Researcher: A leucine on a helix of the target meets two helices of our minibinder at once. That target is the phosphocarrier protein HPr from Brockia lithotrophica.

Target sequence: MRMAEVTLERCLGLEDLVALVDLAESFSSEIYLHKGGVHVNVKSLLGLACVPLRRGERFTLVLHGTDEEEALGKLVRFFSASGSSCREG

Starting binder: SPKLRAEYQRVKSQMINLLKENDWAKLRENPEFMRLLAQFAATVEEAEHGHLSDAEMRAAIARQRELLPKLKAIANQ

This is the structural model for those sequences.
Amino acid sequence: MRMAEVTLERCLGLEDLVALVDLAESFSSEIYLHKGGVHVNVKSLLGLACVPLRRGERFTLVLHGTDEEEALGKLVRFFSASGSSCREG
Amino acid sequence: SPKLRAEYQRVKSQMINLLKENDWAKLRENPEFMRLLAQFAATVEEAEHGHLSDAEMRAAIARQRELLPKLKAIANQ
């Protein structure tokens, strides 16, 4: 099991959430996002949509599986990827 | 049952399409929309436990079908 605190470095639109789900589904590990007492399956688009994930916010990733190390590395990169612009509305 | 899984996936896809077809950034800031969406998402988590009976799957689909029109109505405001 791996746990890591992550800071969201970019804005996430709906298309980004779809891409995040696709990435998470490529791993066999169970992947959860913990924020403000809420636990969300990262492989669930609708679950992710319900969590307020704004640039600069912190959350915890919890991973459990044989590929948890690879999954963590790629997910951290996904959340830390710099966008050229970000519409904070 | 394969028919129930197909129906479940169809209703779930309709919800996803609703998000894609609307200004999600605007909907995300609507508290009632988000409350109903969370209820819909809870039915998805129940269905994906991996051992629902056919009766339990029908109930999840029925709940989704009850919620979807309410979510659509808010999105069309």
């Amino acid at each position: 099991m791996r746990m890591a605190e992550v800071t969201l470095e970019r804005c996430l639109g709906l298309e980004d959430l779809v891409a995040l789900v696709d990435l998470a589904e490529s791993f066999s590990s169970e992947i959860y996002l913990h924020k403000g007492g809420v636990h969300v399956n990262v492989k669930s688009l609708l679950g992710l949509a319900c969590v307020p994930l704004r640039r600069g916010e912190r959350f915890t990733l919890v991973l459990h599986g044989t590929d948890e190390e690879e999954a963590l590395g790629k997910l951290v990169r996904f959340f830390s990827a710099s966008g050229s612009s970000c519409r904070e509305g | 049952s394969p028919k129930l899984r197909a129906e479940y996936q169809r209703v779930k896809s309709q919800m996803i399409n609703l998000l894609k077809e609307n200004d999600w950034a605007k909907l995300r800031e609507n508290p009632e929309f988000m409350r109903l969406l969370a209820q819909f998402a809870a039915t998805v988590e129940e269905a994906e436990h991996g051992h629902l009976s056919d009766a339990e799957m029908r109930a999840a689909i029925a709940r989704q079908r009850e919620l979807l029109p309410k979510l659509k109505a808010i999105a069309n405001q």

What surrounds that leucine?

Modeller: Target L46 lies in a greasy patch with L14, L45, A49 and C50, bordered by R54 and the C-terminal tail. Binder M15, F40 and A41 rest against L46, while L19, K20 and W24 cover target L14. The structures are computed, and every effect on binding is a judgement from a model's assessment of the interface, with nothing measured.

Researcher: What happens with A25D and A38N?

Modeller: The pair is predicted to be advantageous and becomes the parent, the design that later candidates build on and are compared with. On binder helix 2, D25 now grazes target C86. On helix 3, N38 sits more firmly against target C50 than alanine does, though binder M34 loses that contact. Either edit could be responsible.

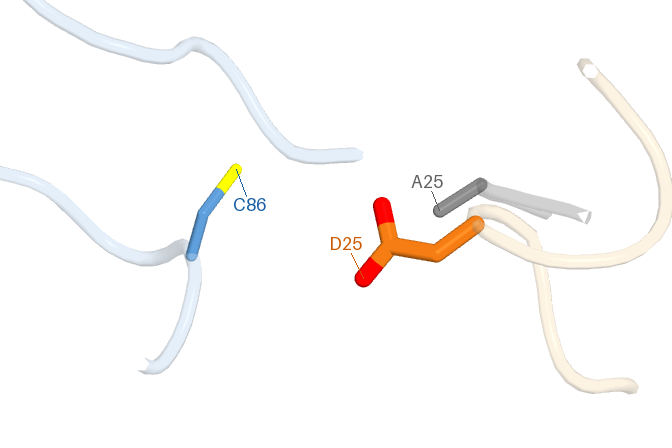
A25D beside target C86, with the old side chain gray, the new one orange and target residues blue. Only one of the repeated predictions is pictured each time, with dashes for its possible hydrogen bonds; the text goes by what most predictions agree on, which may be fewer bonds.

Researcher: And K20F, E21K, W24F and N38A?

Modeller: These are predicted to be advantageous, and all carry forward. In helix 1, F20 adds target V18 to lysine's contact with L14, and F24 adds target L17 to tryptophan's L14 and A49. Phenyl rings plausibly suit this nonpolar surface, though no edit is isolated. K21 makes no steady contact. The restored A38 holds target C50, binder M34 regains it, and binder L37 picks up target A49.

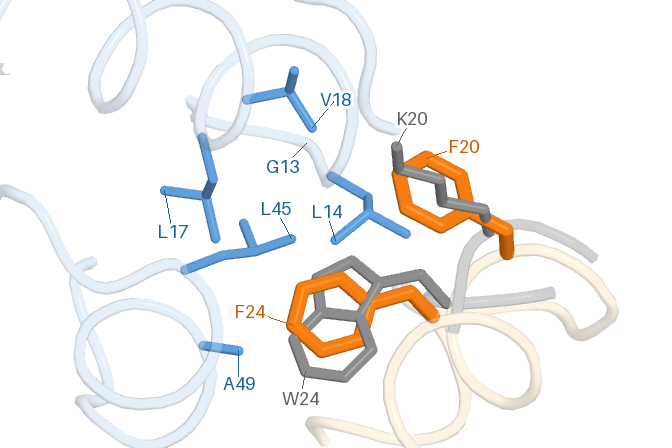
W24F and K20F with target L14, L17, V18 and A49.

Researcher: How about L19M with R28A?

Modeller: That is predicted to be severely damaging. M19 keeps target L14 and reaches L46, but A28 cannot make arginine's hydrogen bond to the backbone of target L12. Binder F24 also loses target L17, and binder A38 loses target C50. The missing bond, the more flexible methionine or both may be at fault.

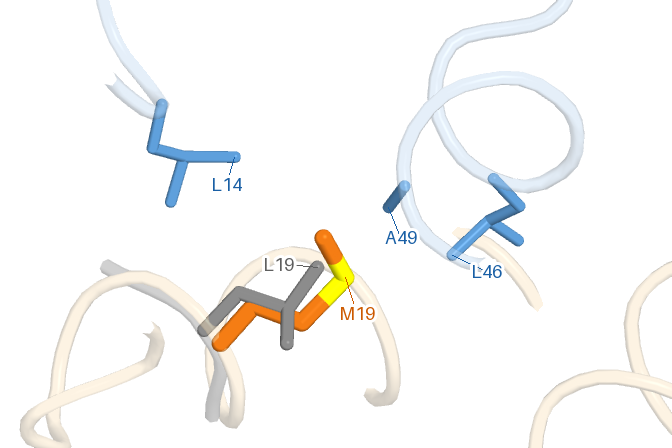
L19M with target L14, L46 and A49.

Researcher: Suppose I16T, L19M, M34L and F40I come together.

Modeller: The prediction is that they are highly damaging. T16 gives up target L46 and L34 gives up target C50, although I40 keeps L46 and M19 spreads over target L14, L45 and A49. Binder F24, A38 and A41 shed contacts too. Shorter side chains probably leave gaps that new contacts with target Y32 and the L14 backbone cannot offset.

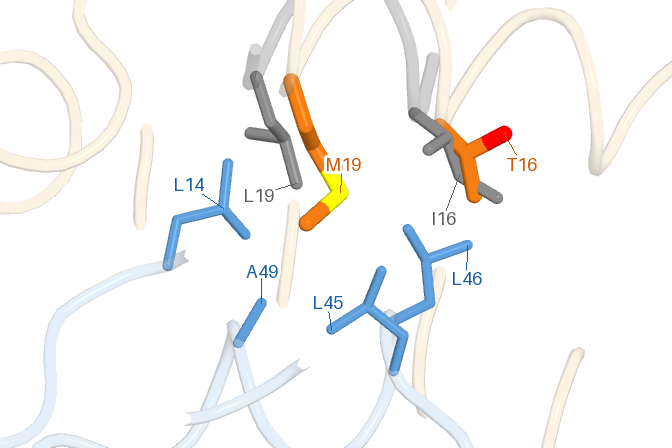
L19M and I16T with target L14, L45, L46 and A49.

Researcher: What do I16Y and F20L do?

Modeller: They are predicted to be very damaging. Y16 adds target L45 to L46, but L20 reaches only target L14, dropping V18. The contacts of binder F24 with target L17 and binder A38 with target C50 also go. Leucine may be too short here, or tyrosine's bulk may shift the fit.

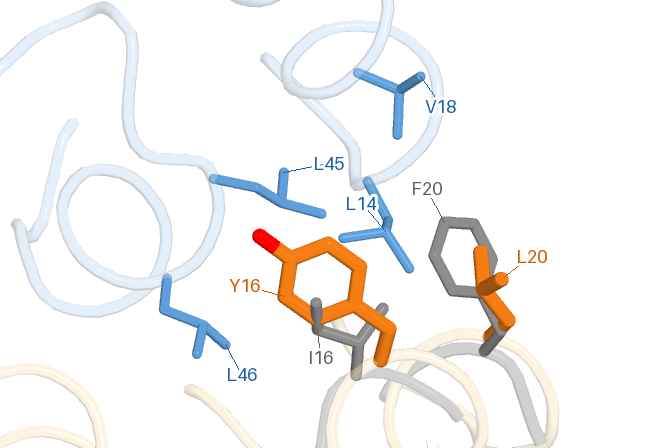
F20L and I16Y with target L14, V18, L45 and L46.

Researcher: Take F24V and E29Y.

Modeller: This candidate is predicted to be severely damaging, and the model cannot place the binder reliably. In the parent, F24 spans target L14, L17 and A49, while E29 only brushes target R54. That makes the loss of the ring the likelier cause.

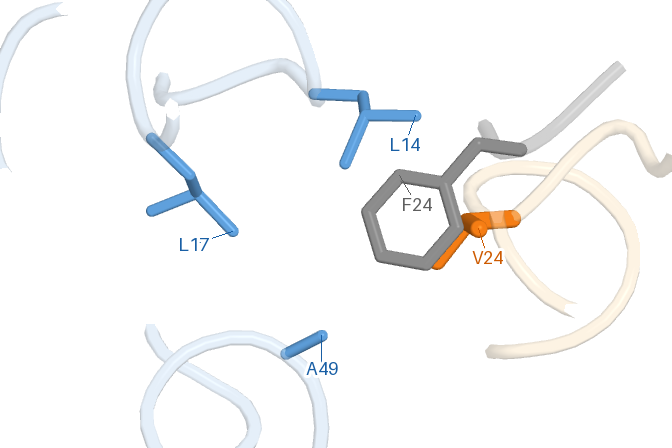
F24V with target L14, L17 and A49.

Researcher: Where do D25E and M34R lead?

Modeller: To a result predicted to be damaging. The parent's D25 lies against target C86 and hydrogen bonds to the R87 backbone. The longer E25 keeps C86 but trades that bond for a salt bridge with target R54. R34 scarcely reaches target C50, and its charge probably suits that spot less than methionine does.

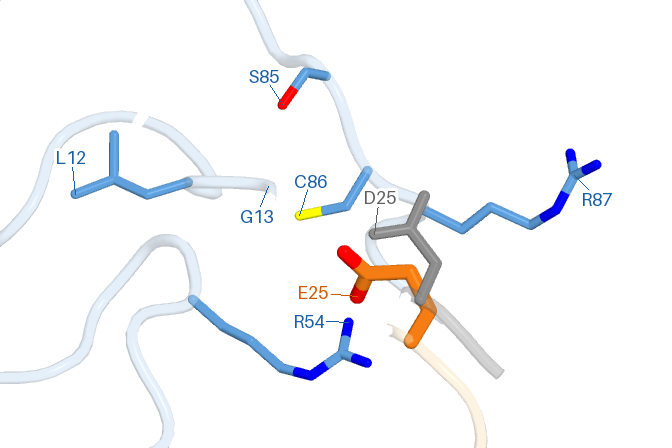
D25E with target R54, C86 and R87.

Researcher: Consider L19V, F24Y, F40I and A41L.

Modeller: Together they are predicted to be strongly damaging. V19 leaves target L14, and both I40 and L41 leave target L46, with L41 lying against target V38, V40, G47 and C50 instead. Y24 keeps the ring's contacts and adds a hydrogen bond to the target A49 backbone. Binder L37 and A38 lose contacts, and binder R28 nears the like charge of target R54. The reshaped packing seems to outweigh the added bond.

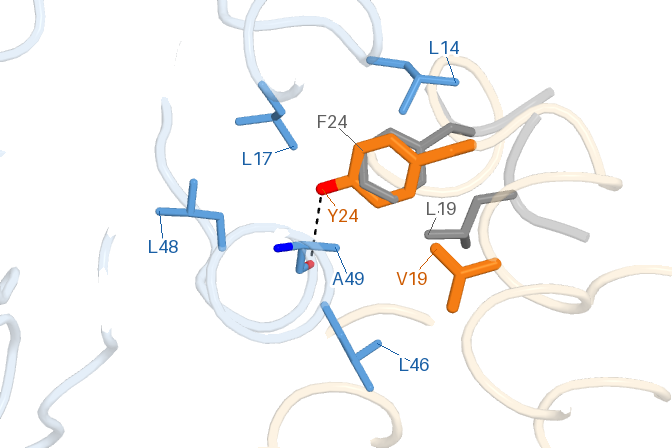
F24Y and L19V with target L14, L17, L46 and A49.

Researcher: What about E29W and L37F?

Modeller: Damaging, the model predicts. W29 covers target P52, R54 and G89, and F37 adds target L46 to A49 and C50. However, binder A38 comes off target C50 and binder A41 off target L46, so the extra bulk may prop helix 3 away from the surface.

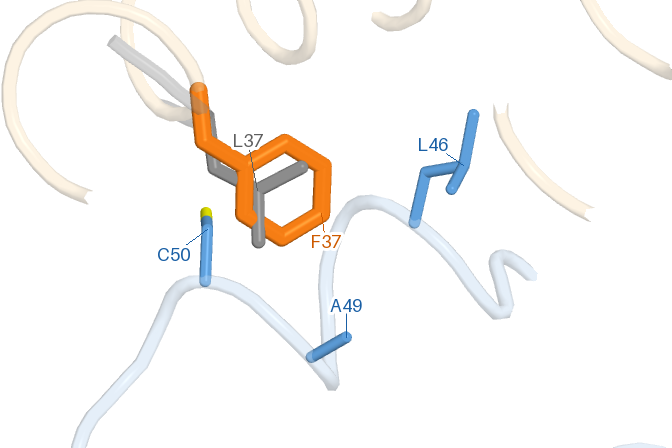
L37F with target L46, A49 and C50.

Researcher: And L19P with F20S?

Modeller: Those edits are predicted to be heavily damaging. The binder docks differently, and neither position stays in touch with the target, where both had covered L14. Proline probably distorts helix 1, and serine offers little nonpolar surface.

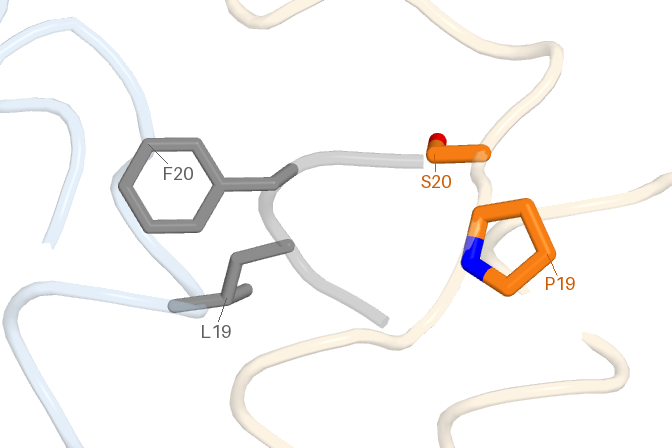
F20S and L19P, with the old binder laid onto the new pose and no target residue close enough to draw.

Researcher: How do F20D and D25Q fare?

Modeller: They are predicted to be very damaging. D20 loses target V18 and only skims L14, hydrophobic partners ill suited to a carboxylate. Q25 keeps target C86 without the bond to the R87 backbone. Binder I16 and F24 gain target L45 and G13 respectively, but binder A41 loses target L46.

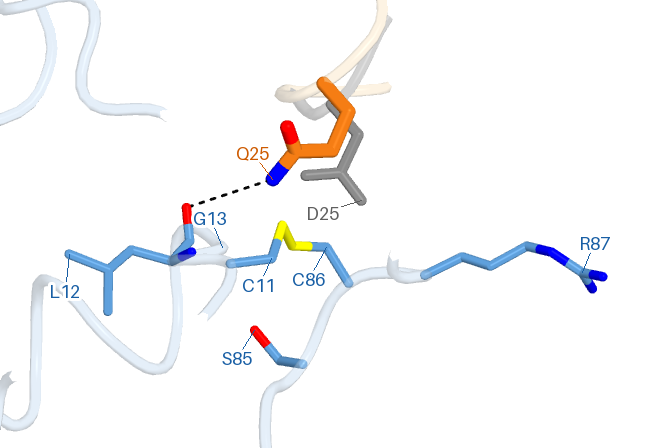
D25Q with target S85, C86 and R87.

Researcher: What of Y8H and A62E?

Modeller: This candidate is predicted to be advantageous and becomes the parent. Neither position, on binder helices 1 and 4, steadily touches the target before or after, so their contacts do not explain the gain.

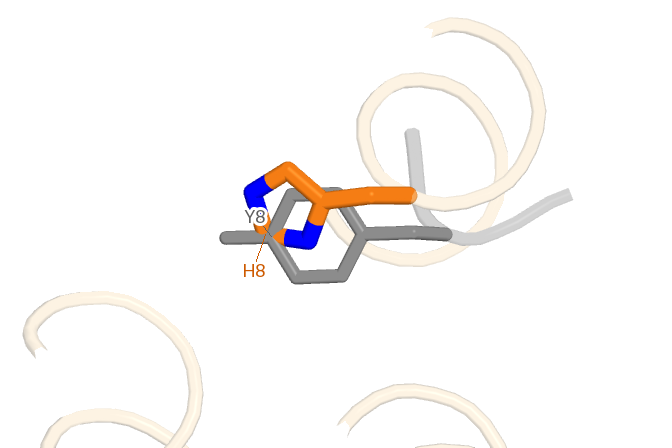
Y8H, with no target residue close enough to draw.

Researcher: Take P2S and R28M.

Modeller: The prediction is that they are damaging. Position 2 stays clear of the target. M28 cannot donate arginine's hydrogen bond to the target L12 backbone and merely grazes target P52. R28A removes the same bond, which suggests that it matters, though neither edit comes alone.

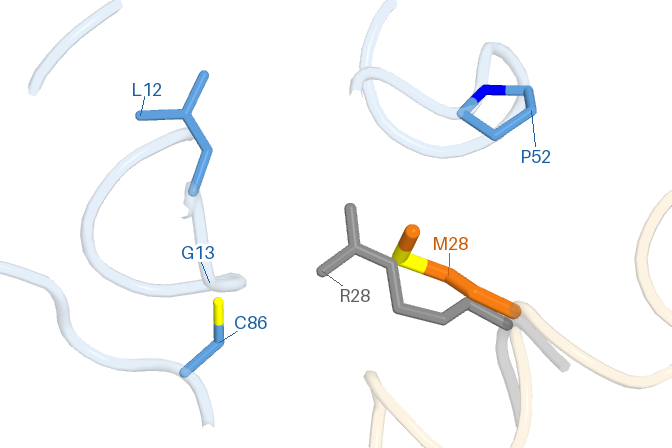
R28M with target L12, P52 and C86.

Researcher: What comes of D25Y and V44A?

Modeller: They are predicted to be damaging. In this parent, D25 lies against target C86 and R87, making both a backbone hydrogen bond and a salt bridge with R87. Y25 exchanges these for packing and a backbone bond at target G13. Binder R28 shifts from target L12 to L53, near the positive R54, which pairs with binder E29. A44 loses only a faint touch on target L46, so releasing the tail looks the larger cost.

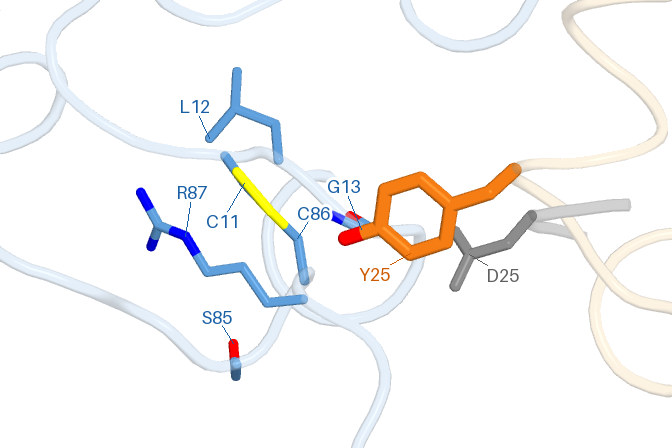
D25Y with target G13, C86 and R87.

Researcher: Suppose we combine M15Q, F20Y, F24A and R28E.

Modeller: That set is predicted to be severely damaging, with no dependable binding arrangement. It alters side chains serving target L46, L14, V18, A49 and L12 all at once, making the face more polar and removing a ring. The blame cannot be divided.

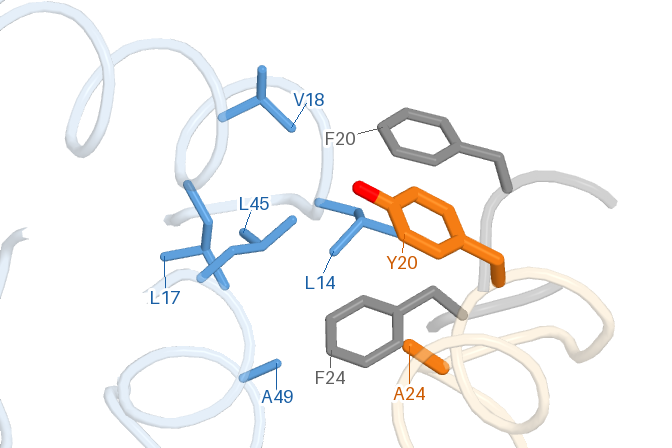
F20Y and F24A with target L14, V18 and A49.

Researcher: And L19M with F24M?

Modeller: Highly damaging is the prediction. M19 again touches target L14 and L46, but M24 loses target A49 and hardly meets L14. Binder R28 moves from target L12 to the backbones of A49 and V51. Binder V44 gains target L46 as M15 loses it, and binder D25 leaves target C86. Flexible chains may not hold the fit that leucine and a rigid ring provide.

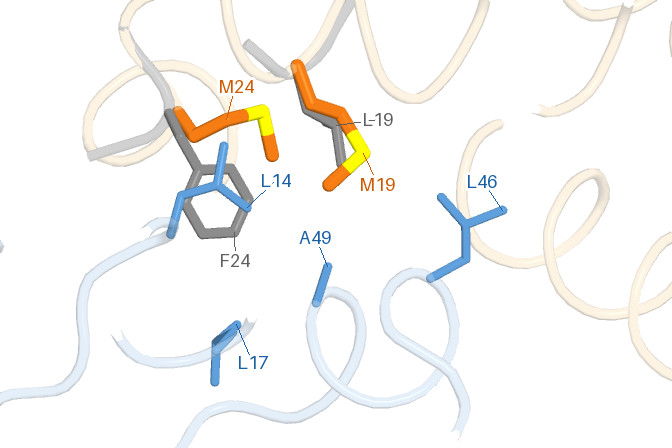
L19M and F24M with target L14, L46 and A49.

Researcher: How about F20Y and L37Y?

Modeller: These are predicted to be severely damaging, and the binder finds no convincing position. The parent's F20 covers target L14 and V18, and its L37 covers target A49 and C50. Burying unpaired hydroxyls there could be costly, as could the added bulk at 37.

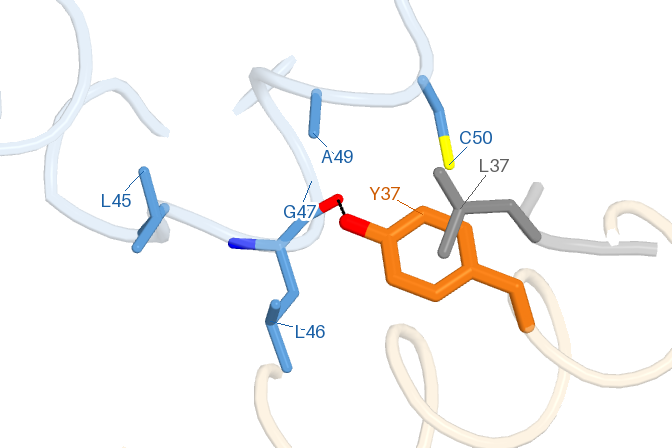
L37Y with target L46, A49 and C50.

Researcher: What do F24L and A38P do?

Modeller: They are predicted to be damaging. L24 only brushes target L14 and A49, where phenylalanine sits snugly. P38 retains target C50 but may strain helix 3. Binder R28 gains target P52 and the A49 backbone, while binder D23 loses its salt bridge to target R87, and D25 loses C86 and the R87 backbone. A smaller side chain at 24 may unsettle its neighbours.

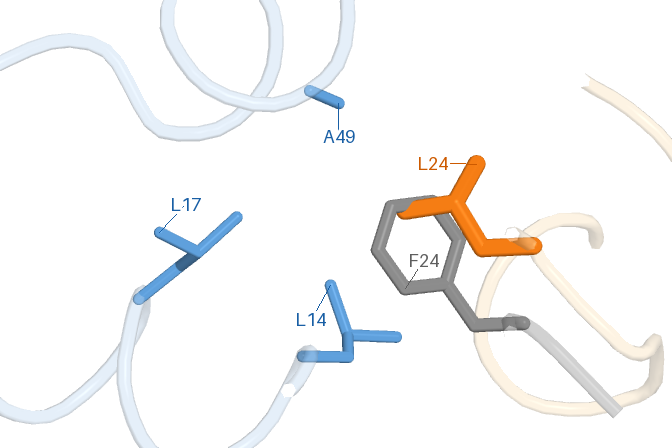
F24L with target L14, L17 and A49.

Researcher: Which design is best overall?

Modeller: The one carrying Y8H, K20F, E21K, W24F, A25D and A62E. Its modelled interface is confident, and these edits together are predicted to be strongly advantageous over the start.

Final binder: SPKLRAEHQRVKSQMINLLFKNDFDKLRENPEFMRLLAQFAATVEEAEHGHLSDAEMRAAIERQRELLPKLKAIANQ

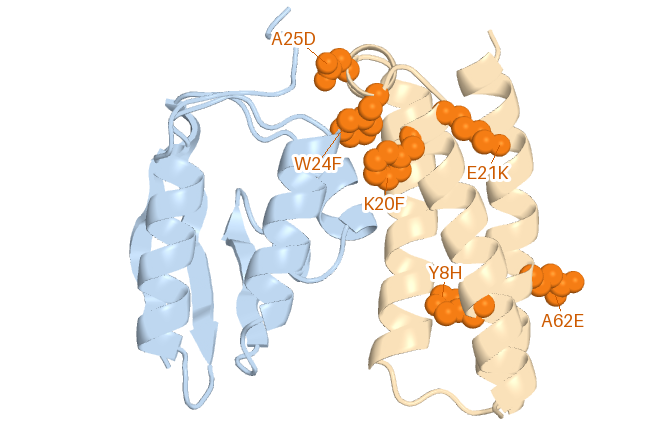
The final complex, with the target pale blue, the binder pale orange and side chains that differ from the start as orange spheres.

Researcher: So what does this target want from a binder?

Modeller: The predictions favor a closely fitted hydrophobic face with polar anchors at its edge, though every edit is judged in company. Binder L19, F20 and F24 cover target L14, with the rings extending to V18 and A49. Binder M15, I16, F40 and A41 surround target L46. Binder M34, L37 and A38 cover target C50, and small side chains at 38 and 41 appear to let helix 3 sit close. At the edge, the predictions favor aspartates at binder 23 and 25 for target R87, and arginine at binder 28 for the target L12 backbone.

They disfavor smaller or polar replacements for the phenylalanines, methionine or valine at binder 19, prolines within the contact helices, extra bulk at binder 37 and 41, and edits that release the target's tail, even when new contacts form elsewhere.